The target was the PTS lactose/cellobiose transporter subunit IIA from Bacillota.

Target sequence: MEDEKQVESFTLILHSGNAKSSAMEAIRAANQGNYELAENKLQEANEELTIAHQMQTDLLTKMSRGEEVKVDILMVHAQDHLSSAILINDLAKQLIAMEKEIQELKAVIHEQRKA

Starting minibinder sequence: SEKLFEIIPDIKIGATVLENMKQSGKTSPEGIEILEEALRRPQEMNESGEASLDEIQEALKEFGRLLTEIARQQ

A model of the two together, with the target as the first chain:
């Protein structure tokens, strides 16, 4: 039982880390102009976050039914990873949107100078 | 930056969880050997410095899958 709880907490950390990694890859792909890869990596990040959110929701459901949910330091750390993964994923979406807009503006400016 | 990811702490946390499982005595020696081998891969990739963060995360994901499977058999 103690081992299973530590494994669950570690698994939450891993899905959160996978989401962060995919989000960072999406940003890098967008910076290189590869928006198809960027979108694919964002989708991968969202899939990992969905898994992590479901694990969180399962814990909250247990609490709402009056079941005892034991929280230890490893679970607190796992929640920190989830929070940062959500934030990084949201920021990546905004950064990619801004990069697309900047490139569109650059293209307009370049065409105007040719004229 | 690439340092926004906490890959190195995640590997160390995984090693700590595995060590705790070894100390509990509930996991077979064969299960422990499987997990140790699986953890070696992301450790080596991280130490080499040549693997991408995504590659290290994939190796760590495989360790996590085995960890979950073996822990459930207890």
């Amino acid at each position: 039982m103690e081992d299973e709880k530590q494994v669950e907490s570690f698994t939450l950390i891993l899905h959160s880390g996978n989401a962060k990694s995919s989000a960072m890859e999406a940003i890098r792909a967008a910076n290189q102009g590869n928006y198809e890869l960027a979108e694919n990596k964002l989708q991968e990040a969202n899939e990992e976050l969905t898994i992590a959110h479901q694990m969180q929701t399962d814990l909250l459901t247990k609490m709402s039914r009056g079941e005892e949910v034991k929280v230890d330091i490893l679970m607190v750390h796992a929640q920190d990873h989830l929070s940062s993964a959500i934030l990084i994923n949201d920021l990546a979406k905004q950064l990619i949107a801004m990069e697309k807009e900047i490139q569109e503006l650059k293209a307009v400016i370049h065409e105007q100078r040719k004229a | 930056s690439e340092k926004l990811f906490e890959i190195i702490p995640d590997i160390k946390i995984g090693a700590t969880v595995l060590e705790n499982m070894k100390q509990s005595g509930k996991t077979s020696p064969e299960g422990i050997e499987i997990l140790e081998e699986a953890l070696r891969r992301p450790q080596e990739m991280n130490e080499s410095g040549e693997a991408s963060l995504d590659e290290i995360q994939e190796a760590l994901k495989e360790f996590g899958r085995l960890l979950t499977e073996i822990a459930r058999q207890q």

All structures and effects on binding were computed with a model, and none was measured.

In trial 1, E2Q was predicted to leave binding about the same. Binder Glu2, at the start of helix 1, had only grazed target Arg28, and the uncharged glutamine found no lasting partner, so there appeared to be little to lose. The starting design remained the running best.

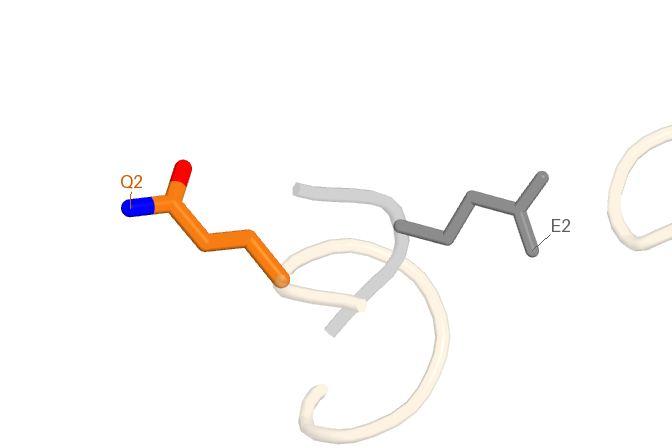
E2Q, with the old binder laid onto the new pose, the old side chain gray and the new one orange; target residues, blue in close-ups, are too distant to appear. Dashes in these pictures mark polar contacts in a single prediction; some don't hold up in repeat predictions, and the text doesn't count them.

Trial 2, P9D, was predicted to improve binding and became the running best. Neither residue at this helix 1 position made a steady target contact. Elsewhere, binder Asp10 replaced Leu60 in packing against target Leu14, and binder Asp54 lost its packing against target Glu25. Because proline lacks the backbone NH needed for helical hydrogen bonding, its removal may have let the helix settle more favorably.

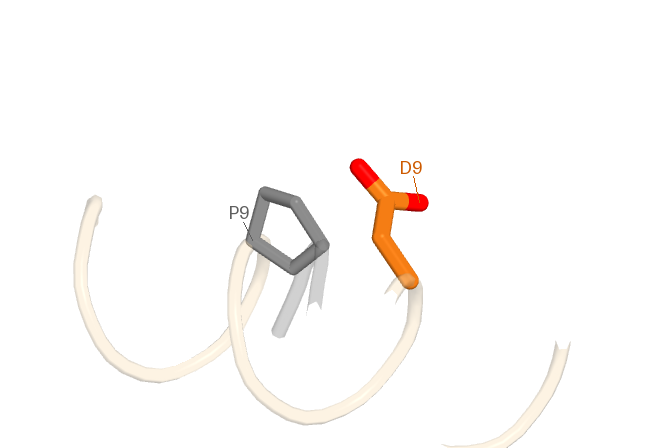
P9D, with no target residue near enough to be drawn.

In trial 3, G14Y/S24Y was strongly disfavored by the calculation and was dropped. In binder helix 1, Gly14 had lain just within reach of target Phe10, and Ser24 had hydrogen-bonded to target Asp3. The variant could not be placed reliably on the target. Bulky rings at these closely facing sites may have held the helices apart, although neither change was tested alone.

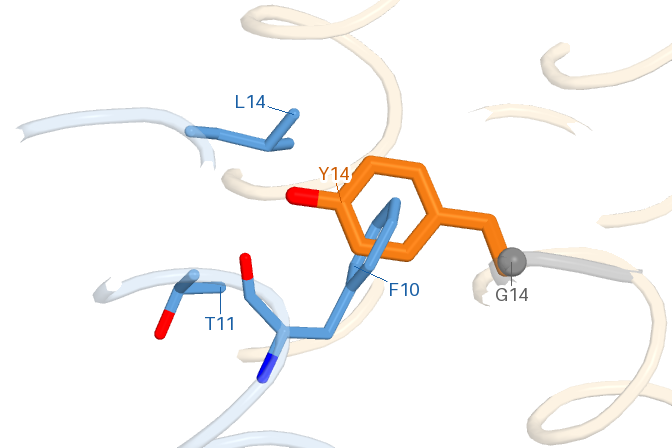
G14Y laid onto the earlier design's pose, with target Phe10, Thr11 and Leu14.

Trial 4, L60Y/K61R, was predicted to impair binding severely and was discarded. In binder helix 3, Leu60 had brushed target Leu14, while Lys61 had formed a salt bridge with target Glu48. Arginine preserved the positive charge, making size or shape a plausible cause, but no dependable binding arrangement emerged to confirm this.

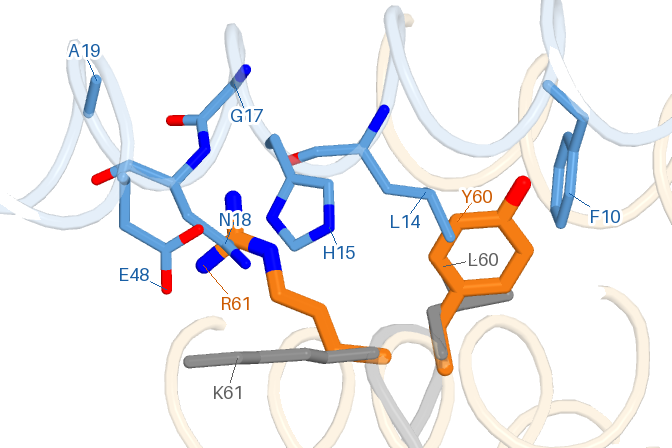
L60Y/K61R laid onto the earlier design's pose, with target residues including Phe10, Leu14, Asn18 and Glu48.

The variant in trial 5, N20Q/L60K/L67M/A71S, was predicted to bind far more weakly and was not kept. Binder Asn20 had hydrogen-bonded to target Gln6, and binder Leu60, Leu67 and Ala71 had faced the nonpolar surface of target Leu14, Phe10 and Val7. Lysine and serine may have suited that surface poorly, but the uncertain placement and simultaneous changes left the cause unresolved.

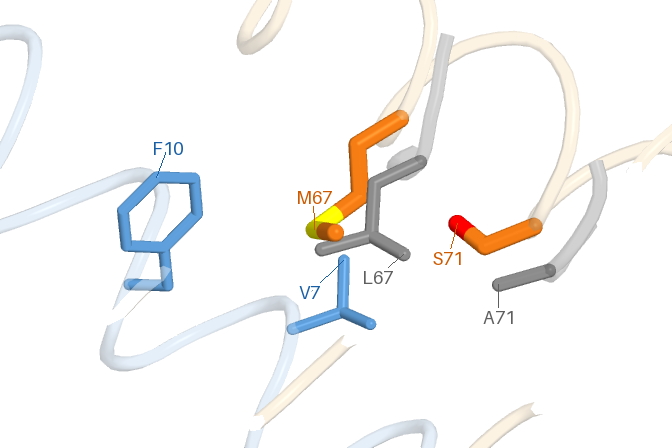
L67M and A71S, with target Val7 and Phe10.

In trial 6, D10G/L67M was favored by the calculation, and both changes were carried forward. Binder Asp10 had rested against target Leu14, whereas Gly10 only skimmed target Phe10. Binder Met67 retained leucine's contacts with target Val7 and Phe10. Binder Glu6 gained a hydrogen bond to target His81 and binder Ile13 met the target's own Ile13, although binder Lys3 approached the like-charged target Lys41. Removing a carboxylate from a nonpolar surface, the fit of a more flexible methionine, or both could have accounted for the gain.

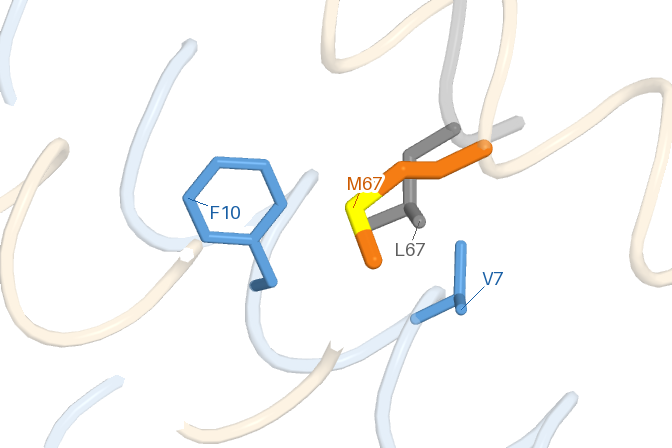
L67M, with target Val7 and Phe10.

Trial 7, N20L, was expected to hurt binding and was rejected. Binder Leu20 still lay against target Gln6 but could not form asparagine's hydrogen bond, suggesting that polar pairing mattered here. Farther along helix 1, the hydrogen bond to target His81 passed from binder Glu6 to Asp9.

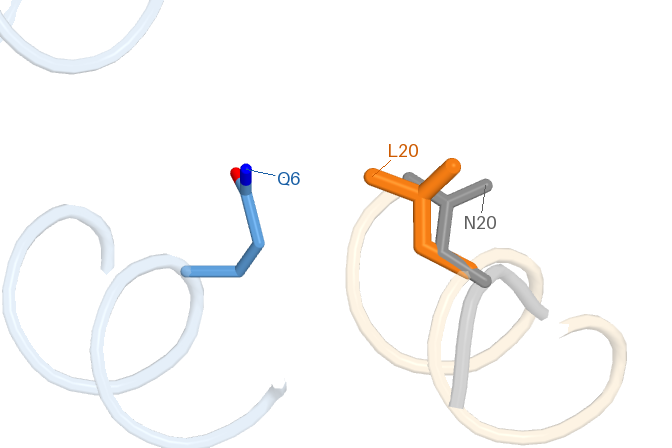
N20L, with target Gln6.

In trial 8, K3F/D54P was predicted to diminish binding, so the running best stood. Binder Phe3 contacted target Lys20, Ser21 and Met24 but gave up lysine's salt bridge to target Glu25. Binder Pro54, in helix 3, lost aspartate's salt bridge to target Lys41 and only grazed Glu25. The new packing and the relief of like-charge pairings apparently did not compensate, and proline may also have disturbed the helix.

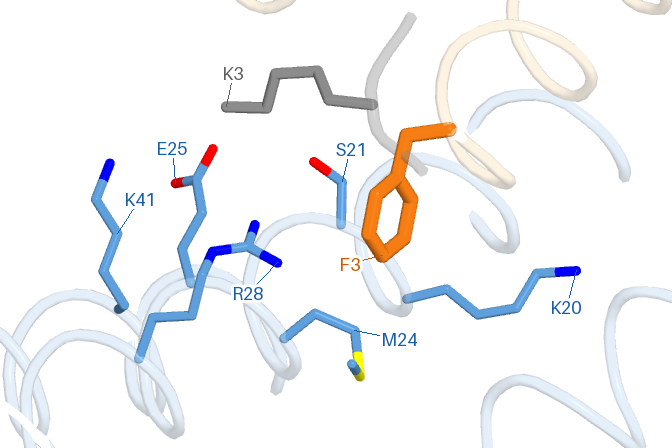
K3F, with target Lys20, Ser21, Met24, Glu25, Arg28 and Lys41.

Trial 9 repeated E2Q on the current running best, with no appreciable predicted effect. The binder side chain shifted from target Met24 to Ser21, apparently exchanging one peripheral contact for another of similar value. The change was not retained.

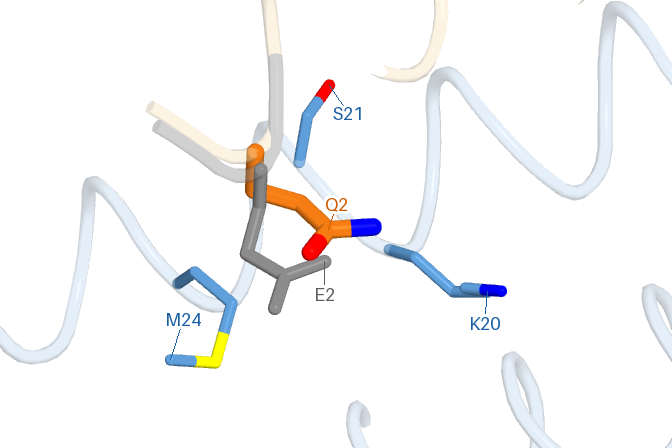
E2Q, with target Lys20, Ser21 and Met24.

The calculation strongly disfavored D54F/A71G in trial 10, and it was discarded. Binder Asp54 had formed a salt bridge with target Lys41, and binder Ala71 had rested against target Val7. Neither replacement held a steady contact, although binder Met21 now reached Val7. The lost contacts, an exposed aromatic ring and glycine's low helix propensity could each have contributed.

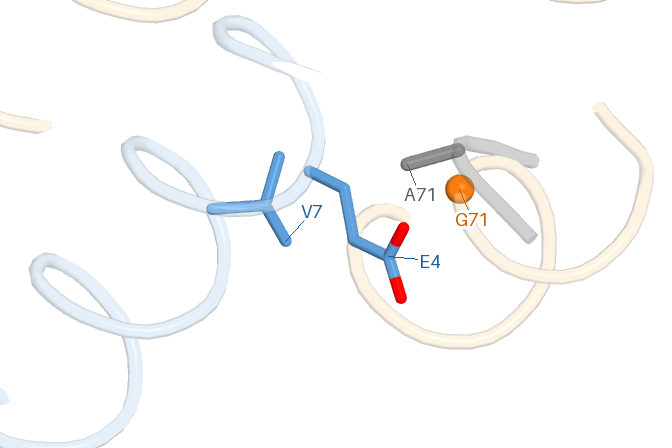
A71G, with target Glu4 and Val7.

Trial 11, K26R/A71Y, was predicted to impair binding and was set aside. In a binder loop, Arg26 turned a glancing contact with target Asp3 into a salt bridge. Binder Tyr71 reached beyond target Val7 to Asp3 and Glu4, hydrogen-bonding to the Glu4 backbone. These added contacts did not explain the outcome, though binder Met21 lost its packing against Asp3, possibly through crowding.

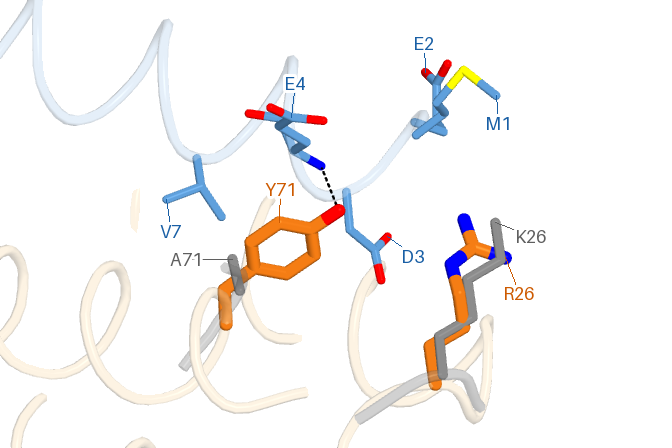
K26R/A71Y, with target Met1, Glu2, Asp3, Glu4 and Val7.

In trial 12, F63L/G64A was predicted to boost binding and became the running best. Binder Leu63 kept phenylalanine's contact with target Phe10, and Ala64 placed a methyl group against the same ring, which glycine had scarcely reached. Binder Glu2 gained a salt bridge to target Lys20 and contact with Ser21, while binder Asp54 lost its bridge to target Lys41. The pair may have fitted Phe10 more closely or stabilized helix 3.

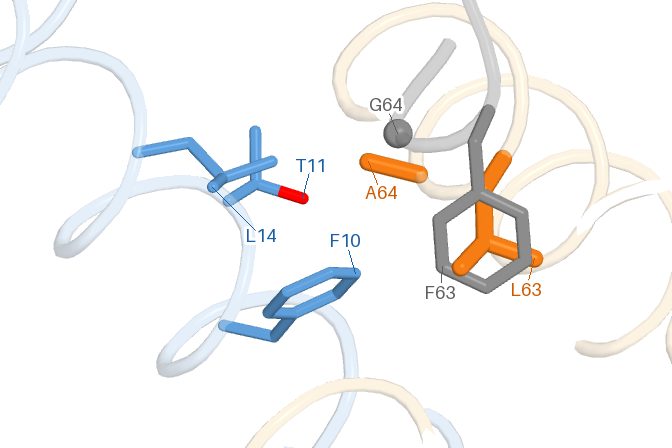
F63L/G64A, with target Phe10, Thr11 and Leu14.

Trial 13, E2Q/T68A, was essentially neutral in the calculation and was not adopted. Binder Gln2 lost the salt bridge to target Lys20 and the packing against Ser21. Binder Thr68 had only skimmed target Val7 and Thr11, and alanine still skimmed Val7. Neither original side chain appeared essential.

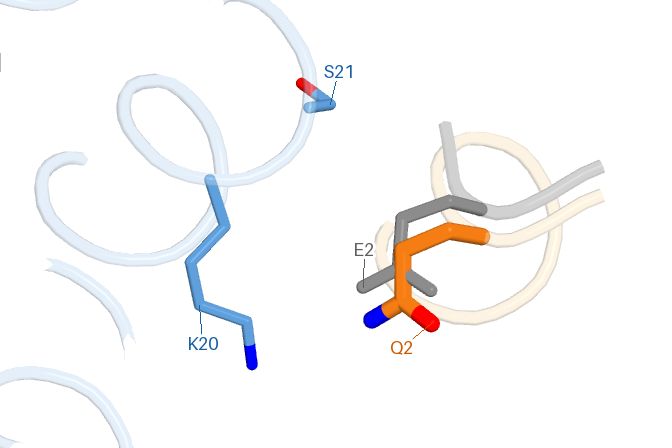
E2Q, with target Lys20 and Ser21.

In trial 14, K3R was expected neither to help nor to hurt, leaving the running best in place. Binder Arg3 preserved the contact with target Ser21, the salt bridge to Glu25 and the proximity to Lys41. It added a hydrogen bond to target Ser22, perhaps offset by the loss of binder Glu2's bridge to target Lys20.

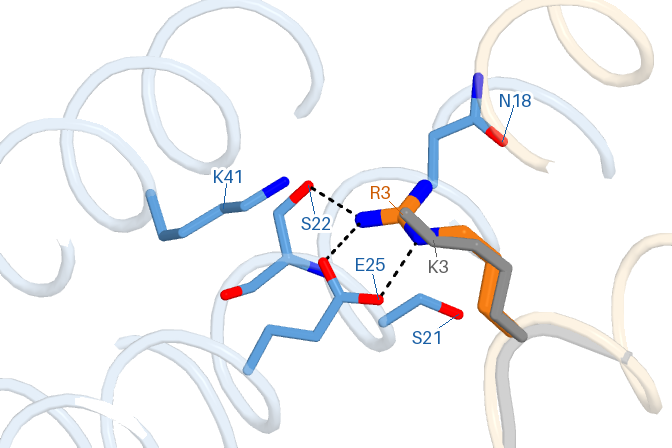
K3R, with target Asn18, Ser21, Ser22, Glu25 and Lys41.

The variant in trial 15, E2M/Q74N, was predicted to bind about as tightly as the running best and was not kept. Binder Met2 traded the salt bridge with target Lys20 for packing against Lys20 and Met24. At the binder's C terminus, the shorter Asn74 lost glutamine's hydrogen bond to target Asp3. Such peripheral polar contacts compete with water and may have contributed little.

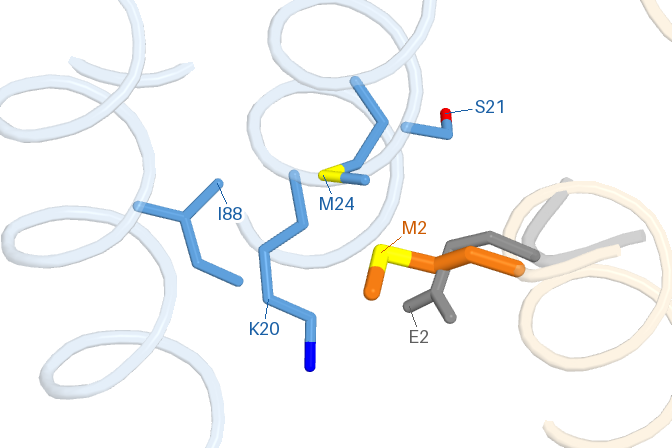
E2M, with target Lys20, Ser21, Met24 and Ile88.

Trial 16, E6K/M67L, was predicted to diminish binding sharply and was rejected. Binder Glu6 had lain against target Gly17, with a salt bridge to Lys20 and a hydrogen bond to His81. Lys6 still touched His81 but lost both polar interactions and placed a positive charge beside Lys20. Binder Leu67 kept the contacts with target Val7 and Phe10 and had been tolerated earlier, so the charge reversal was the likelier cause, though it was not isolated.

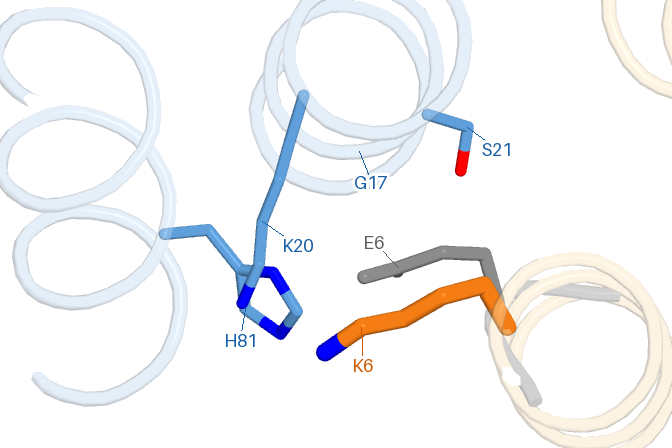
E6K, with target Gly17, Lys20, Ser21 and His81.

In trial 17, E2R/K26S made little predicted difference and was not carried forward. Binder Arg2 stayed against target Ser21 but replaced the salt bridge to Lys20 with a like-charge pairing. Binder Ser26, like lysine, only brushed target Asp3, which lost its hydrogen bond to binder Gln74. Charge reversal near Lys20 was thus tolerated here, perhaps because the helix tip was more exposed to water.

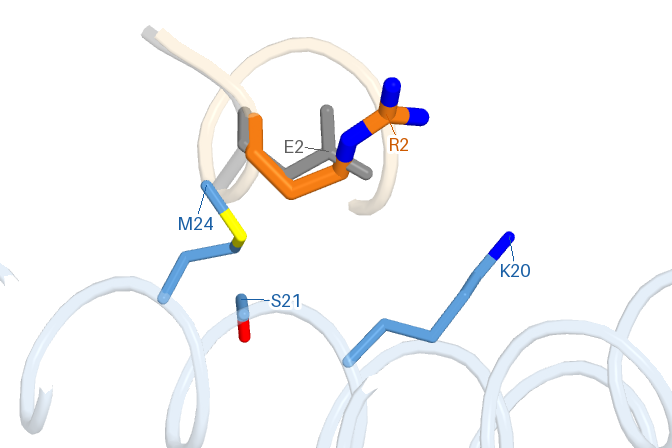
E2R, with target Lys20, Ser21 and Met24.

The variant in trial 18, E2Q/K3R/I13V/A71V, was predicted to bind more tightly and became the running best. Binder Gln2 gave up the bridge to target Lys20, and Arg3 added a hydrogen bond to target Ser22. The smaller binder Val13 retained contact with target Phe10, Ile13 and Leu74, while Val71 extended alanine's contact with target Glu4 to Asp3. Binder Asn20 lost packing against target Gln6, and binder Gln74 its hydrogen bond to Asp3. Since E2Q and K3R had each been neutral alone, the valines plausibly refined the fit, but a joint effect could not be excluded.

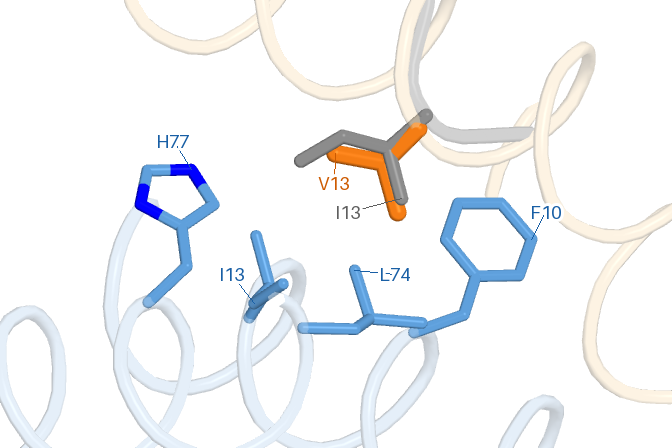
I13V, with target Phe10, Ile13, Leu74 and His77.

Trial 19, E37R, left predicted binding essentially unchanged and was not retained. Neither side chain at this site in binder helix 2 made lasting contact with the target, which probably explained the indifference to charge.

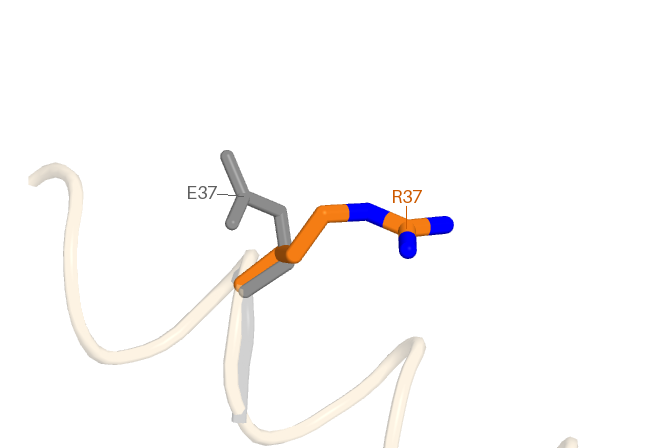
E37R, with no target residue near enough to be drawn.

The overall best design came from trial 18 and carried E2Q/K3R/P9D/D10G/I13V/F63L/G64A/L67M/A71V. It was predicted to bind far more tightly than the starting design, and its interface was modelled with confidence.

Final sequence: SQRLFEIIDGIKVGATVLENMKQSGKTSPEGIEILEEALRRPQEMNESGEASLDEIQEALKELARLMTEIVRQQ

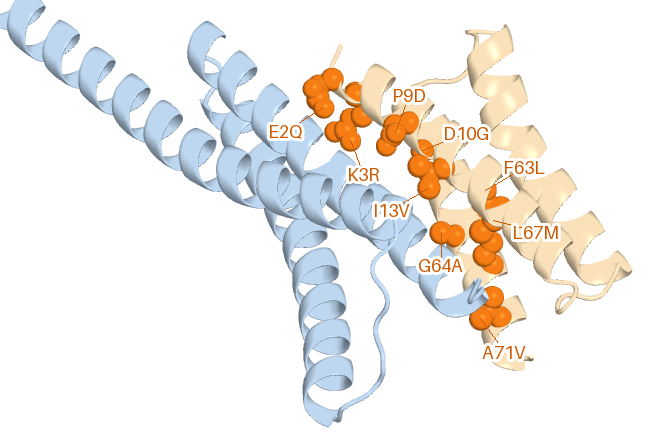
The final complex, with the target pale blue, the binder pale orange and side chains that differ from the start as orange spheres.

Overall, the predictions favored small to medium nonpolar side chains from helices 1 and 3 around target Val7, Phe10 and Leu14. Binder Val13, Leu63, Ala64 and Met67 surrounded Phe10, Val17 and Met67 covered Val7, and Leu60 met Leu14. Binder Met21 and Val71 extended the packing to target Asp3. The favored helix 1 also had glycine in place of Asp10 and aspartate in place of Pro9, with Asp9 hydrogen-bonding to target His77 in the final model.

Around that core, the predictions favored matched polar partners: an acid at binder position 6 for target Lys20 and His81, lysine or arginine at position 3 for target Glu25, and a hydrogen-bonding asparagine at position 20 for target Gln6. Binder Ser24, Gln57 and Lys61 paired with target Asp3, Asn18 and Glu48, respectively, though none was tested alone, while binder positions 2 and 37 tolerated either charge. The calculation argued against leucine at binder position 20 and, on the evidence of combined changes only, against tyrosine at 14, 24, 60 or 71, lysine at 6 or 60, glycine or serine at 71, and nonpolar replacements for the charges at 3 and 54.